Interviewer: The target is a VCBS repeat-containing protein from Pontibacter sp. SGAir0037.

Target sequence: MNTDQLDEVADSATNTRRDIVARPGTEEDLDPLPLPQPVLQLLEKHYSGWKQPALAEGVEKNSRSHEQGPYSVSGDFNGDGQQDYAVQIQQDEHVVMLAFLQSADSWQVQELKKDILFNDRGNLKTPYYLYLTEAGQEIRNQQNNQEITTPYDAVTVALNNNAEIYVLENGRFIRYNSSN

Starting minibinder: SAFAEVASDLAHAVRDKYIIYQMMLEKPRKEIAESGDGEEIAALLAEMEGETEDFLDFLVKTFEESLEELERRLQ

Folding the sequences together gives this model.
């Protein structure tokens, strides 16, 4: 609960002055990838109350070694030449990893992963960061020793040095696990 | 089977939660190893106890959600 009523953020200027202090993405280096309006509409429709999760310590640093992330990534996940998106969001006490596939003039959403947020003494935080695994990468699942070459861009959900790589196969994302 | 899938996901989640817990302990462990001050060490141990309590709560919630998912699949 906020101590200040933020109704007039919109304001007309007032107060605000004390400070237009916080807005989502206030730190330039961490601004999320812009999401298309249809994706935002699907988020509002299916994940009401969604917001960008706060990052656990070290997540930003780990994410900086990749061109995209930590909040969202874009690529061609189904090979149709159109831009697709994946994002991590917070809803209540959960982090949810979502992929949005564009096909011609329509969009579909698939939930890749849902997990509880880490409660760091009252502060809910995600330990995950997203990055893109480009098409043509050889990946191996250490649990079953299966190796594939990614046919299209894939969504990686990373935790420290461990990665789960989500590859679209026959209309569904299949998880490939790798560690270290 | 639904039970096998939920159990596998839970095992994976428990491992991930343990990784997060170890990440949170790295700094206080290092500071304890470098300290010669008993009051400083006691404060760092209290910090680590807090992180341990958070981790245990985190695991309990993870387990509870896995049971709810299993119930949903078996319903």
């Amino acid at each position: 609960m906020n101590t200040d009523q933020l109704d007039e953020v919109a304001d007309s200027a007032t107060n605000t002055r004390r400070d237009i202090v916080a807005r989502p993405g206030t730190e330039e280096d961490l601004d999320p990838l812009p999401l298309p309006q249809p994706v935002l509409q699907l988020l509002e429709k299916h994940y009401s109350g969604w917001k960008q999760p706060a990052l656990a310590e070290g997540v930003e640093k780990n994410s900086r070694s990749h061109e995209q992330g930590p909040y969202s990534v874009s690529g061609d996940f189904n090979g149709d030449g159109q831009q697709d998106y994946a994002v991590q969001i917070q809803q209540d006490e959960h982090v949810v990893m979502l992929a949005f596939l564009q096909s011609a003039d329509s969009w579909q959403v698939q939930e890749l992963k849902k997990d509880i947020l880490f409660n760091d003494r009252g502060n809910l935080k995600t330990p995950y960061y997203l990055y893109l695994t480009e098409a043509g990468q050889e990946i191996r699942n250490q649990q079953n020793n299966q190796e594939i070459t990614t046919p299209y861009d894939a969504v990686t959900v990373a935790l420290n040095n461990n990665a789960e790589i989500y590859v679209l196969e026959n209309g569904r994302f299949i998880r490939y696990n790798s560690s270290n | 089977s639904a039970f096998a899938e939920v159990a596998s996901d839970l095992a994976h989640a428990v491992r991930d939660k343990y990784i997060i817990y170890q990440m949170m302990l790295e700094k206080p462990r290092k500071e304890i190893a470098e300290s010669g001050d008993g009051e400083e060490i006691a404060a760092l141990l209290a910090e680590m106890e807090g992180e341990t309590e958070d981790f245990l709560d985190f695991l309990v919630k993870t387990f509870e959600e896995s049971l709810e998912e299993l119930e949903r699949r078996l319903q």

Designer: Every structure and binding effect discussed here is a computational prediction, not a measurement.

Interviewer: The binder's Ser8, on its first helix, has no steady target contact. Does Ser8Asp reduce affinity?

Designer: No, it plainly raises predicted affinity. Asp8 rests against the target's Gln143 and forms a salt bridge with its Arg175, so the added negative charge probably helps. This mutant becomes the parent sequence.

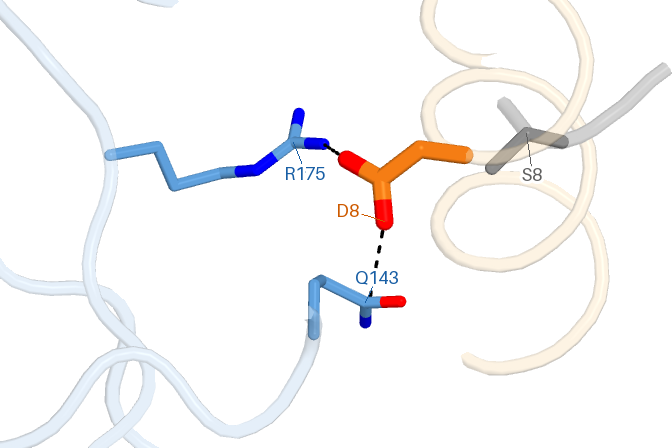
Ser8Asp beside the target's Gln143 and Arg175, with the old side chain gray, the new one orange and target residues blue. Only one of the repeated predictions is pictured each time, with dashes for its possible hydrogen bonds; the text follows the consensus of the predictions, so the two can differ.

Interviewer: Asp8Ala replaces that partner of Gln143 and Arg175. What's the effect on binding?

Designer: Negative, in the prediction. Alanine still touches Gln143 but cannot form the salt bridge. Since both serine and alanine trail aspartate, this spot seems to reward a carboxylate. Asp8 stays.

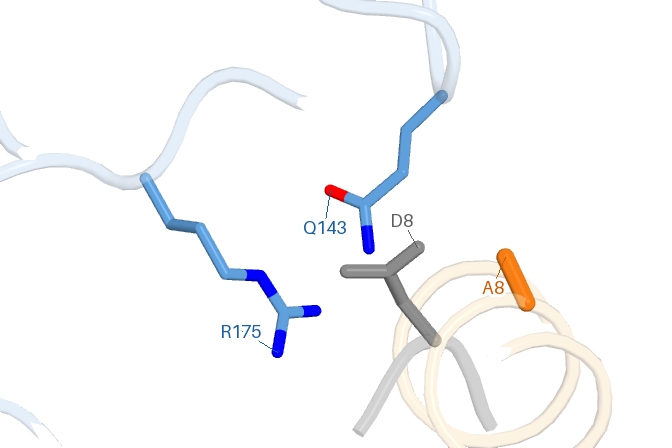
Asp8Ala with the target's Gln143 and Arg175.

Interviewer: The binder's Ile19 lies against the target's Leu159, and its Glu31 pairs with the target's Arg121. Does Ile19Met/Glu31Asp bind better or worse than the parent sequence?

Designer: Far worse, as modelled, with no reliable placement on the target. Flexible methionine may fit less snugly than branched isoleucine, or the shorter acid may miss Arg121. The two edits can't be separated.

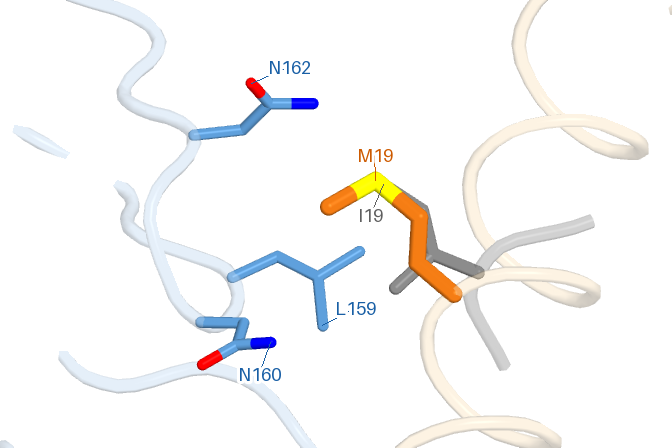
Ile19Met with the target's Leu159, Asn160 and Asn162.

Interviewer: The binder's Asp9 also forms a salt bridge with Arg175. Is Asp9Phe a neutral change?

Designer: No, it's predicted to be very detrimental. Phe9 finds no lasting partner, and the binder's His12 loses its hydrogen bond to the target's Asn177. The Asp9 charge pair likely helps anchor this end of the helix.

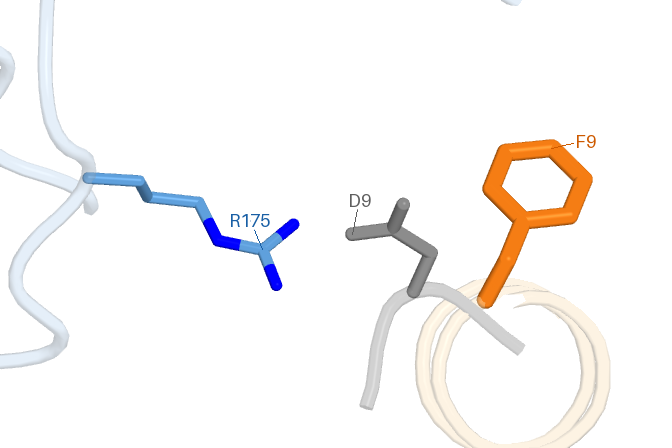
Asp9Phe with the target's Arg175.

Interviewer: The binder's Arg15 grazes the target's Asn162, Glu164 and Asn177. Its Lys27 pairs with the target's Asp120 and leans on Arg121. Briefly: Arg15Leu/Lys27Arg and binding?

Designer: It severely impairs predicted binding. Neither new residue holds a contact, the binder shifts, and Glu31 loses Arg121. Leucine may be ill suited to polar neighbours, but either edit could be responsible.

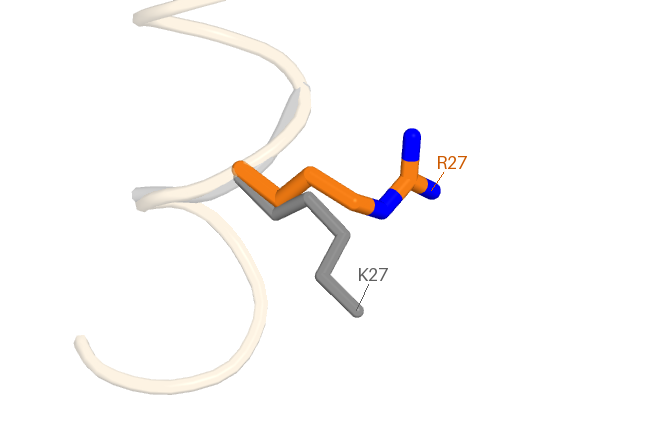
Lys27Arg, with the old binder laid onto the new pose and no target residue near enough to draw.

Interviewer: The binder's Pro28 only brushes Arg121. Does Pro28Glu reduce affinity?

Designer: Yes, predicted affinity falls. Glu28 gains a salt bridge with Arg121 but sits near the target's negative Asp120. The binder moves, and its Glu47 loses its own bridge to Arg121. The new pair may merely replace an old one while adding repulsion.

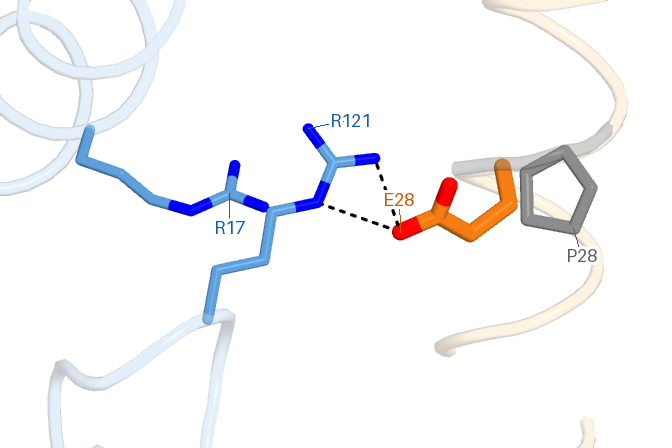
Pro28Glu with the target's Arg17 and Arg121, the old binder laid onto the new pose.

Interviewer: The binder's Asp16 pairs with the target's Lys113, hydrogen-bonds to Tyr128 and touches Leu159, close to the acidic Asp115 and Glu164. What's the effect of Asp16Glu?

Designer: Negative, by the prediction. Glu16 keeps the same partners, but elsewhere the Asp8 and Lys27 salt bridges and the bond from His12 to Asn177 disappear. Placing the carboxylate one carbon farther out may nudge the helix.

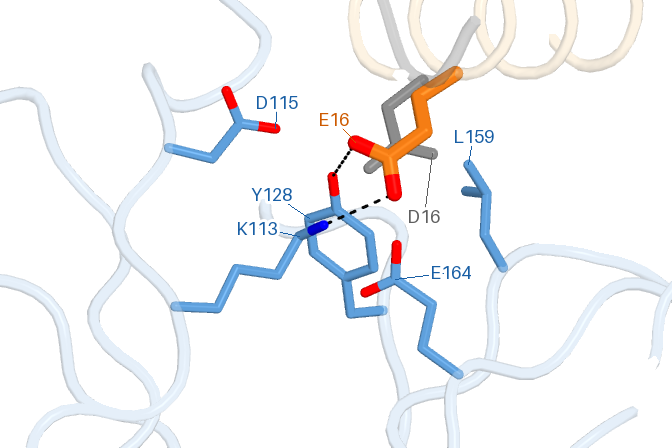
Asp16Glu with the target's Lys113, Asp115, Tyr128, Leu159 and Glu164.

Interviewer: Asp16Phe/Lys27Gly removes that same aspartate, along with the lysine touching Asp120 and Arg121. Better or worse than the parent sequence?

Designer: Neither; predicted binding looks about equal. Phe16 lies against the target's Tyr128, Leu159, Asn162, Ala163 and Glu164, while Gly27 has no steady contact. Broader packing and less charge repulsion may offset the lost salt bridges. The parent sequence stays.

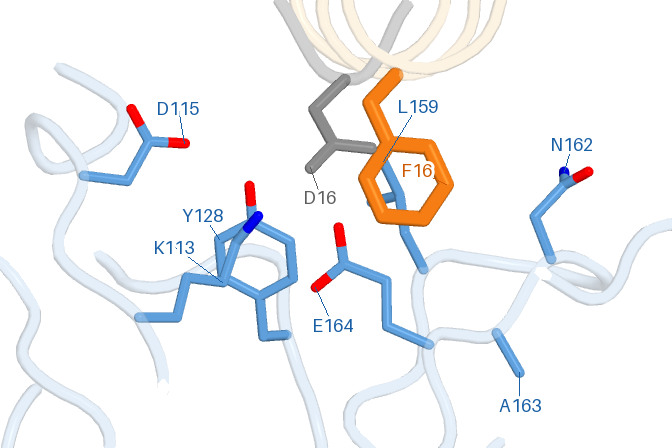
Asp16Phe with target residues including Lys113, Tyr128, Leu159, Asn162 and Glu164.

Interviewer: The binder's His12 touches and hydrogen-bonds to Arg175 and Asn177. Is His12Asp neutral?

Designer: Yes, roughly neutral in the model. Asp12 still bonds to Asn177 and forms a salt bridge with Arg175, but Asp8 loses its own. The acids probably compete for one arginine, so His12 is kept.

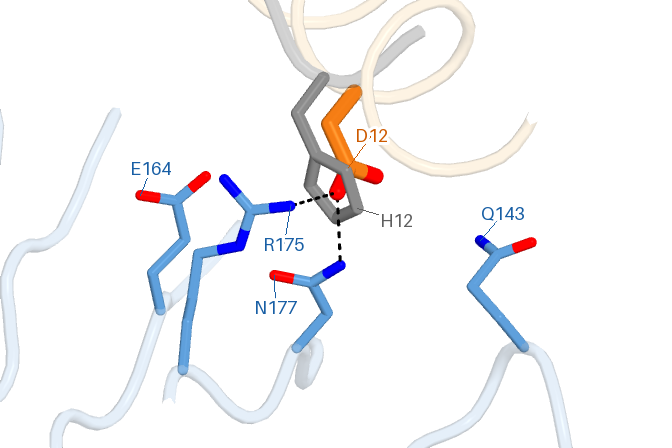
His12Asp with the target's Gln143, Glu164, Arg175 and Asn177.

Interviewer: The binder's Ile20 nestles against the target's Phe118, Pro127 and Leu159, a helical turn from Asp16 and its Lys113 bridge. Briefly: Asp16Ser/Ile20Asn?

Designer: It badly impairs predicted binding, and no convincing complex emerges. A polar amide on that hydrophobic patch is a likely cause, though losing the aspartate may also matter.

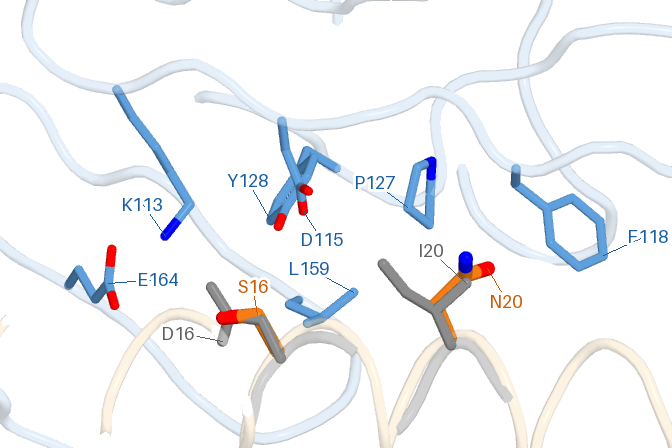
Asp16Ser/Ile20Asn laid onto the earlier pose, with target residues including Lys113, Phe118, Pro127 and Leu159.

Interviewer: Back to Ile19, which rests on Leu159. Does Ile19Gln reduce affinity?

Designer: Yes, it's expected to. Gln19 still touches Leu159 and adds a hydrogen bond to Asn162. That bond apparently doesn't make up for losing isoleucine's branched, nonpolar surface.

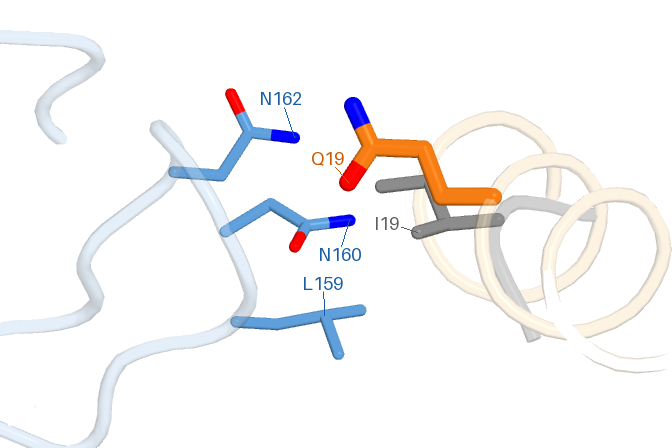
Ile19Gln with the target's Leu159, Asn160 and Asn162.

Interviewer: The binder's Met23 sits against Pro127. What's the effect of Met23Asn?

Designer: Strongly negative in the prediction, which finds no dependable binding position. Asparagine is shorter and polar, so it probably can't supply methionine's nonpolar contact at the edge of the patch.

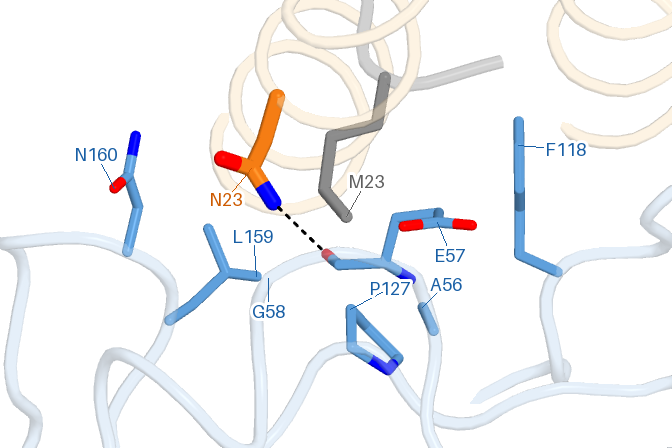
Met23Asn with target residues including Phe118, Pro127, Leu159 and Asn160.

Interviewer: Ile19Asp/Glu31Gln again alters the binder's contacts with Leu159 and Arg121. Better or worse than the parent sequence?

Designer: Predicted to be far worse, with no trustworthy pose. It puts a charge beside a leucine and removes the charge facing an arginine. Either could hurt, although Ile19Gln already suggests that position 19 favors a nonpolar residue.

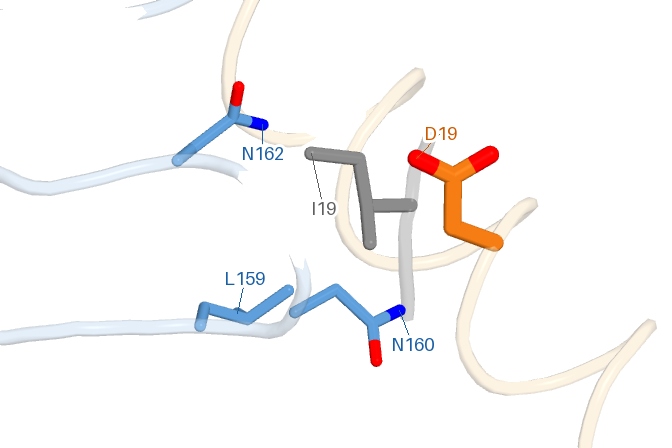
Ile19Asp with the target's Leu159, Asn160 and Asn162.

Interviewer: Asp16Phe/Met23Lys replaces the binder's partners for Lys113 and Pro127. Is that neutral?

Designer: No, it's computed to be highly detrimental, and the binder has no reliable placement. Phe16 was tolerated alongside Gly27, so suspicion falls on a charged Lys23 near the hydrophobic patch. That fits Met23Asn, though this mutant doesn't isolate it.

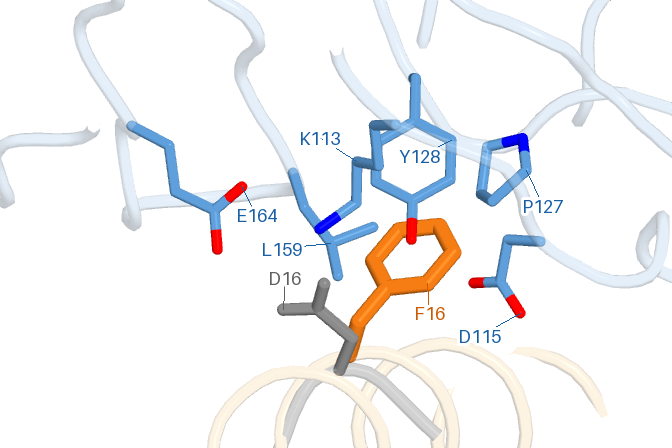
Asp16Phe laid onto the earlier pose, with target residues including Lys113, Pro127, Tyr128 and Leu159.

Interviewer: The binder's Met24 lies against Phe118. Briefly: Met24Gln and binding?

Designer: It improves predicted binding. Gln24 still touches Phe118, and the binder shifts: Arg15 bonds to Asn177, Asp16 packs against Tyr128, and Ile19 reaches Asn162. Meanwhile Met23 leaves Pro127, and Lys27 leaves Asp120 and Arg121. The gain may come from this reseating, since glutamine adds no contact itself. This becomes the parent sequence.

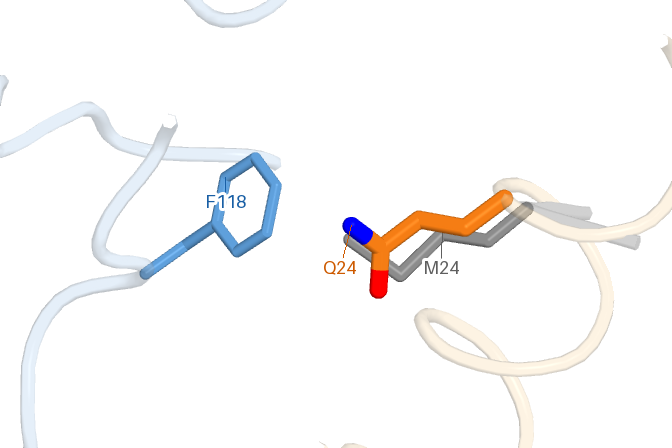
Met24Gln with the target's Phe118, the old binder laid onto the new pose.

Interviewer: The binder's Ala2 has no steady contact, while His12 now touches Glu164 and bonds to Arg175. Does Ala2Val/His12Ser reduce affinity?

Designer: No, it raises predicted affinity. Ser12 hydrogen-bonds to the target's Lys113 and Glu164, and Asp8 gains a backbone hydrogen bond with Arg175. Val2 stays out of contact. A small hydroxyl may fit better than histidine's ring, but neither edit is tested alone. Both enter the parent sequence.

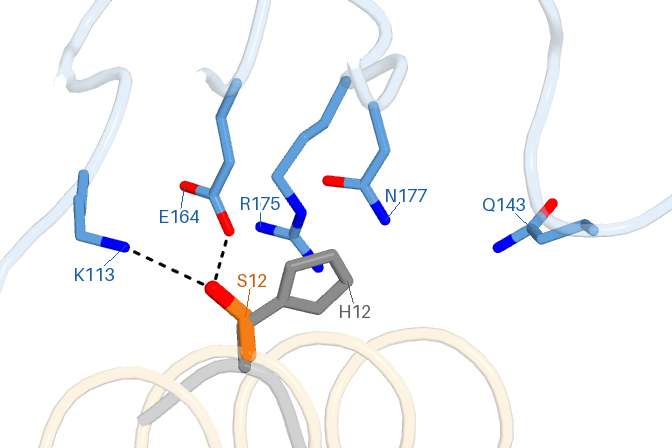
His12Ser with the target's Lys113, Gln143, Glu164, Arg175 and Asn177.

Interviewer: The binder's Lys17 forms a salt bridge with the target's Asp115. What's the effect of Lys17Gln?

Designer: Sharply negative, as modelled, with no credible pose. Glutamine can't balance Asp115, which also lies near the binder's Asp16, so the lysine probably both anchors the helix and eases that repulsion. Lys17 stays.

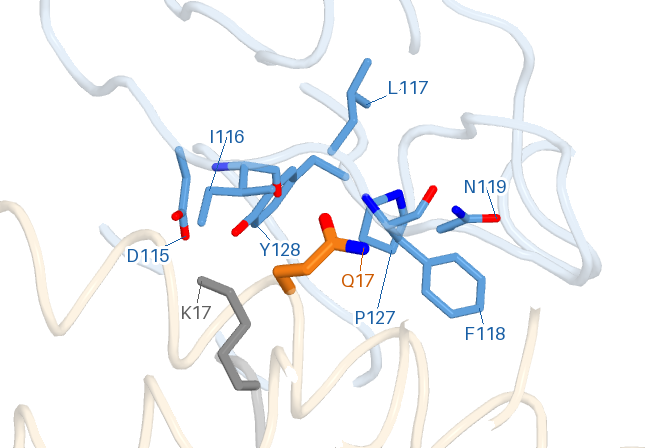
Lys17Gln laid onto the earlier pose, with target residues including Asp115, Phe118 and Tyr128.

Interviewer: Which design comes out best overall?

Designer: The one carrying Ala2Val/Ser8Asp/His12Ser/Met24Gln. It is predicted to bind far better than the start, with a confidently modelled interface.

Its sequence is: SVFAEVADDLASAVRDKYIIYQMQLEKPRKEIAESGDGEEIAALLAEMEGETEDFLDFLVKTFEESLEELERRLQ

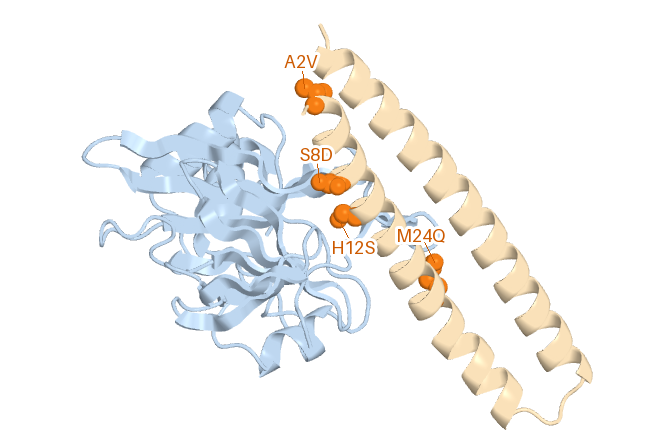
The final complex, with the target pale blue, the binder pale orange and side chains that differ from the start as orange spheres.

Interviewer: What does this target want from a binder?

Designer: The predictions favor a helix with a nonpolar stretch and well-placed charges. The binder's Ile19 and Ile20 cover the target's Phe118, Pro127 and Leu159, with Met23 alongside, ending up against Asn160. Glutamine suits position 24. On the second helix, Phe58 meets the target's Ile116 and Phe118, and Glu65 bonds to His94, though neither is tested.

Among the polar positions, they favor acids at 8 and 9, near the target's Gln143 and Arg175, and lysine at 17, facing Asp115. The best design also has Ser12 bonding to Lys113 and Glu164, Arg15 pairing with Glu164, and Asp16 pairing with Lys113.

They argue against polar or charged residues at 19, 20 and 23, most directly at 19 and 23, and against removing the charge at 8, 9 or 17 or lengthening Asp16 to glutamate. Extra acids at 12 or 28 bring no predicted gain, probably because the arginines they reach already have partners.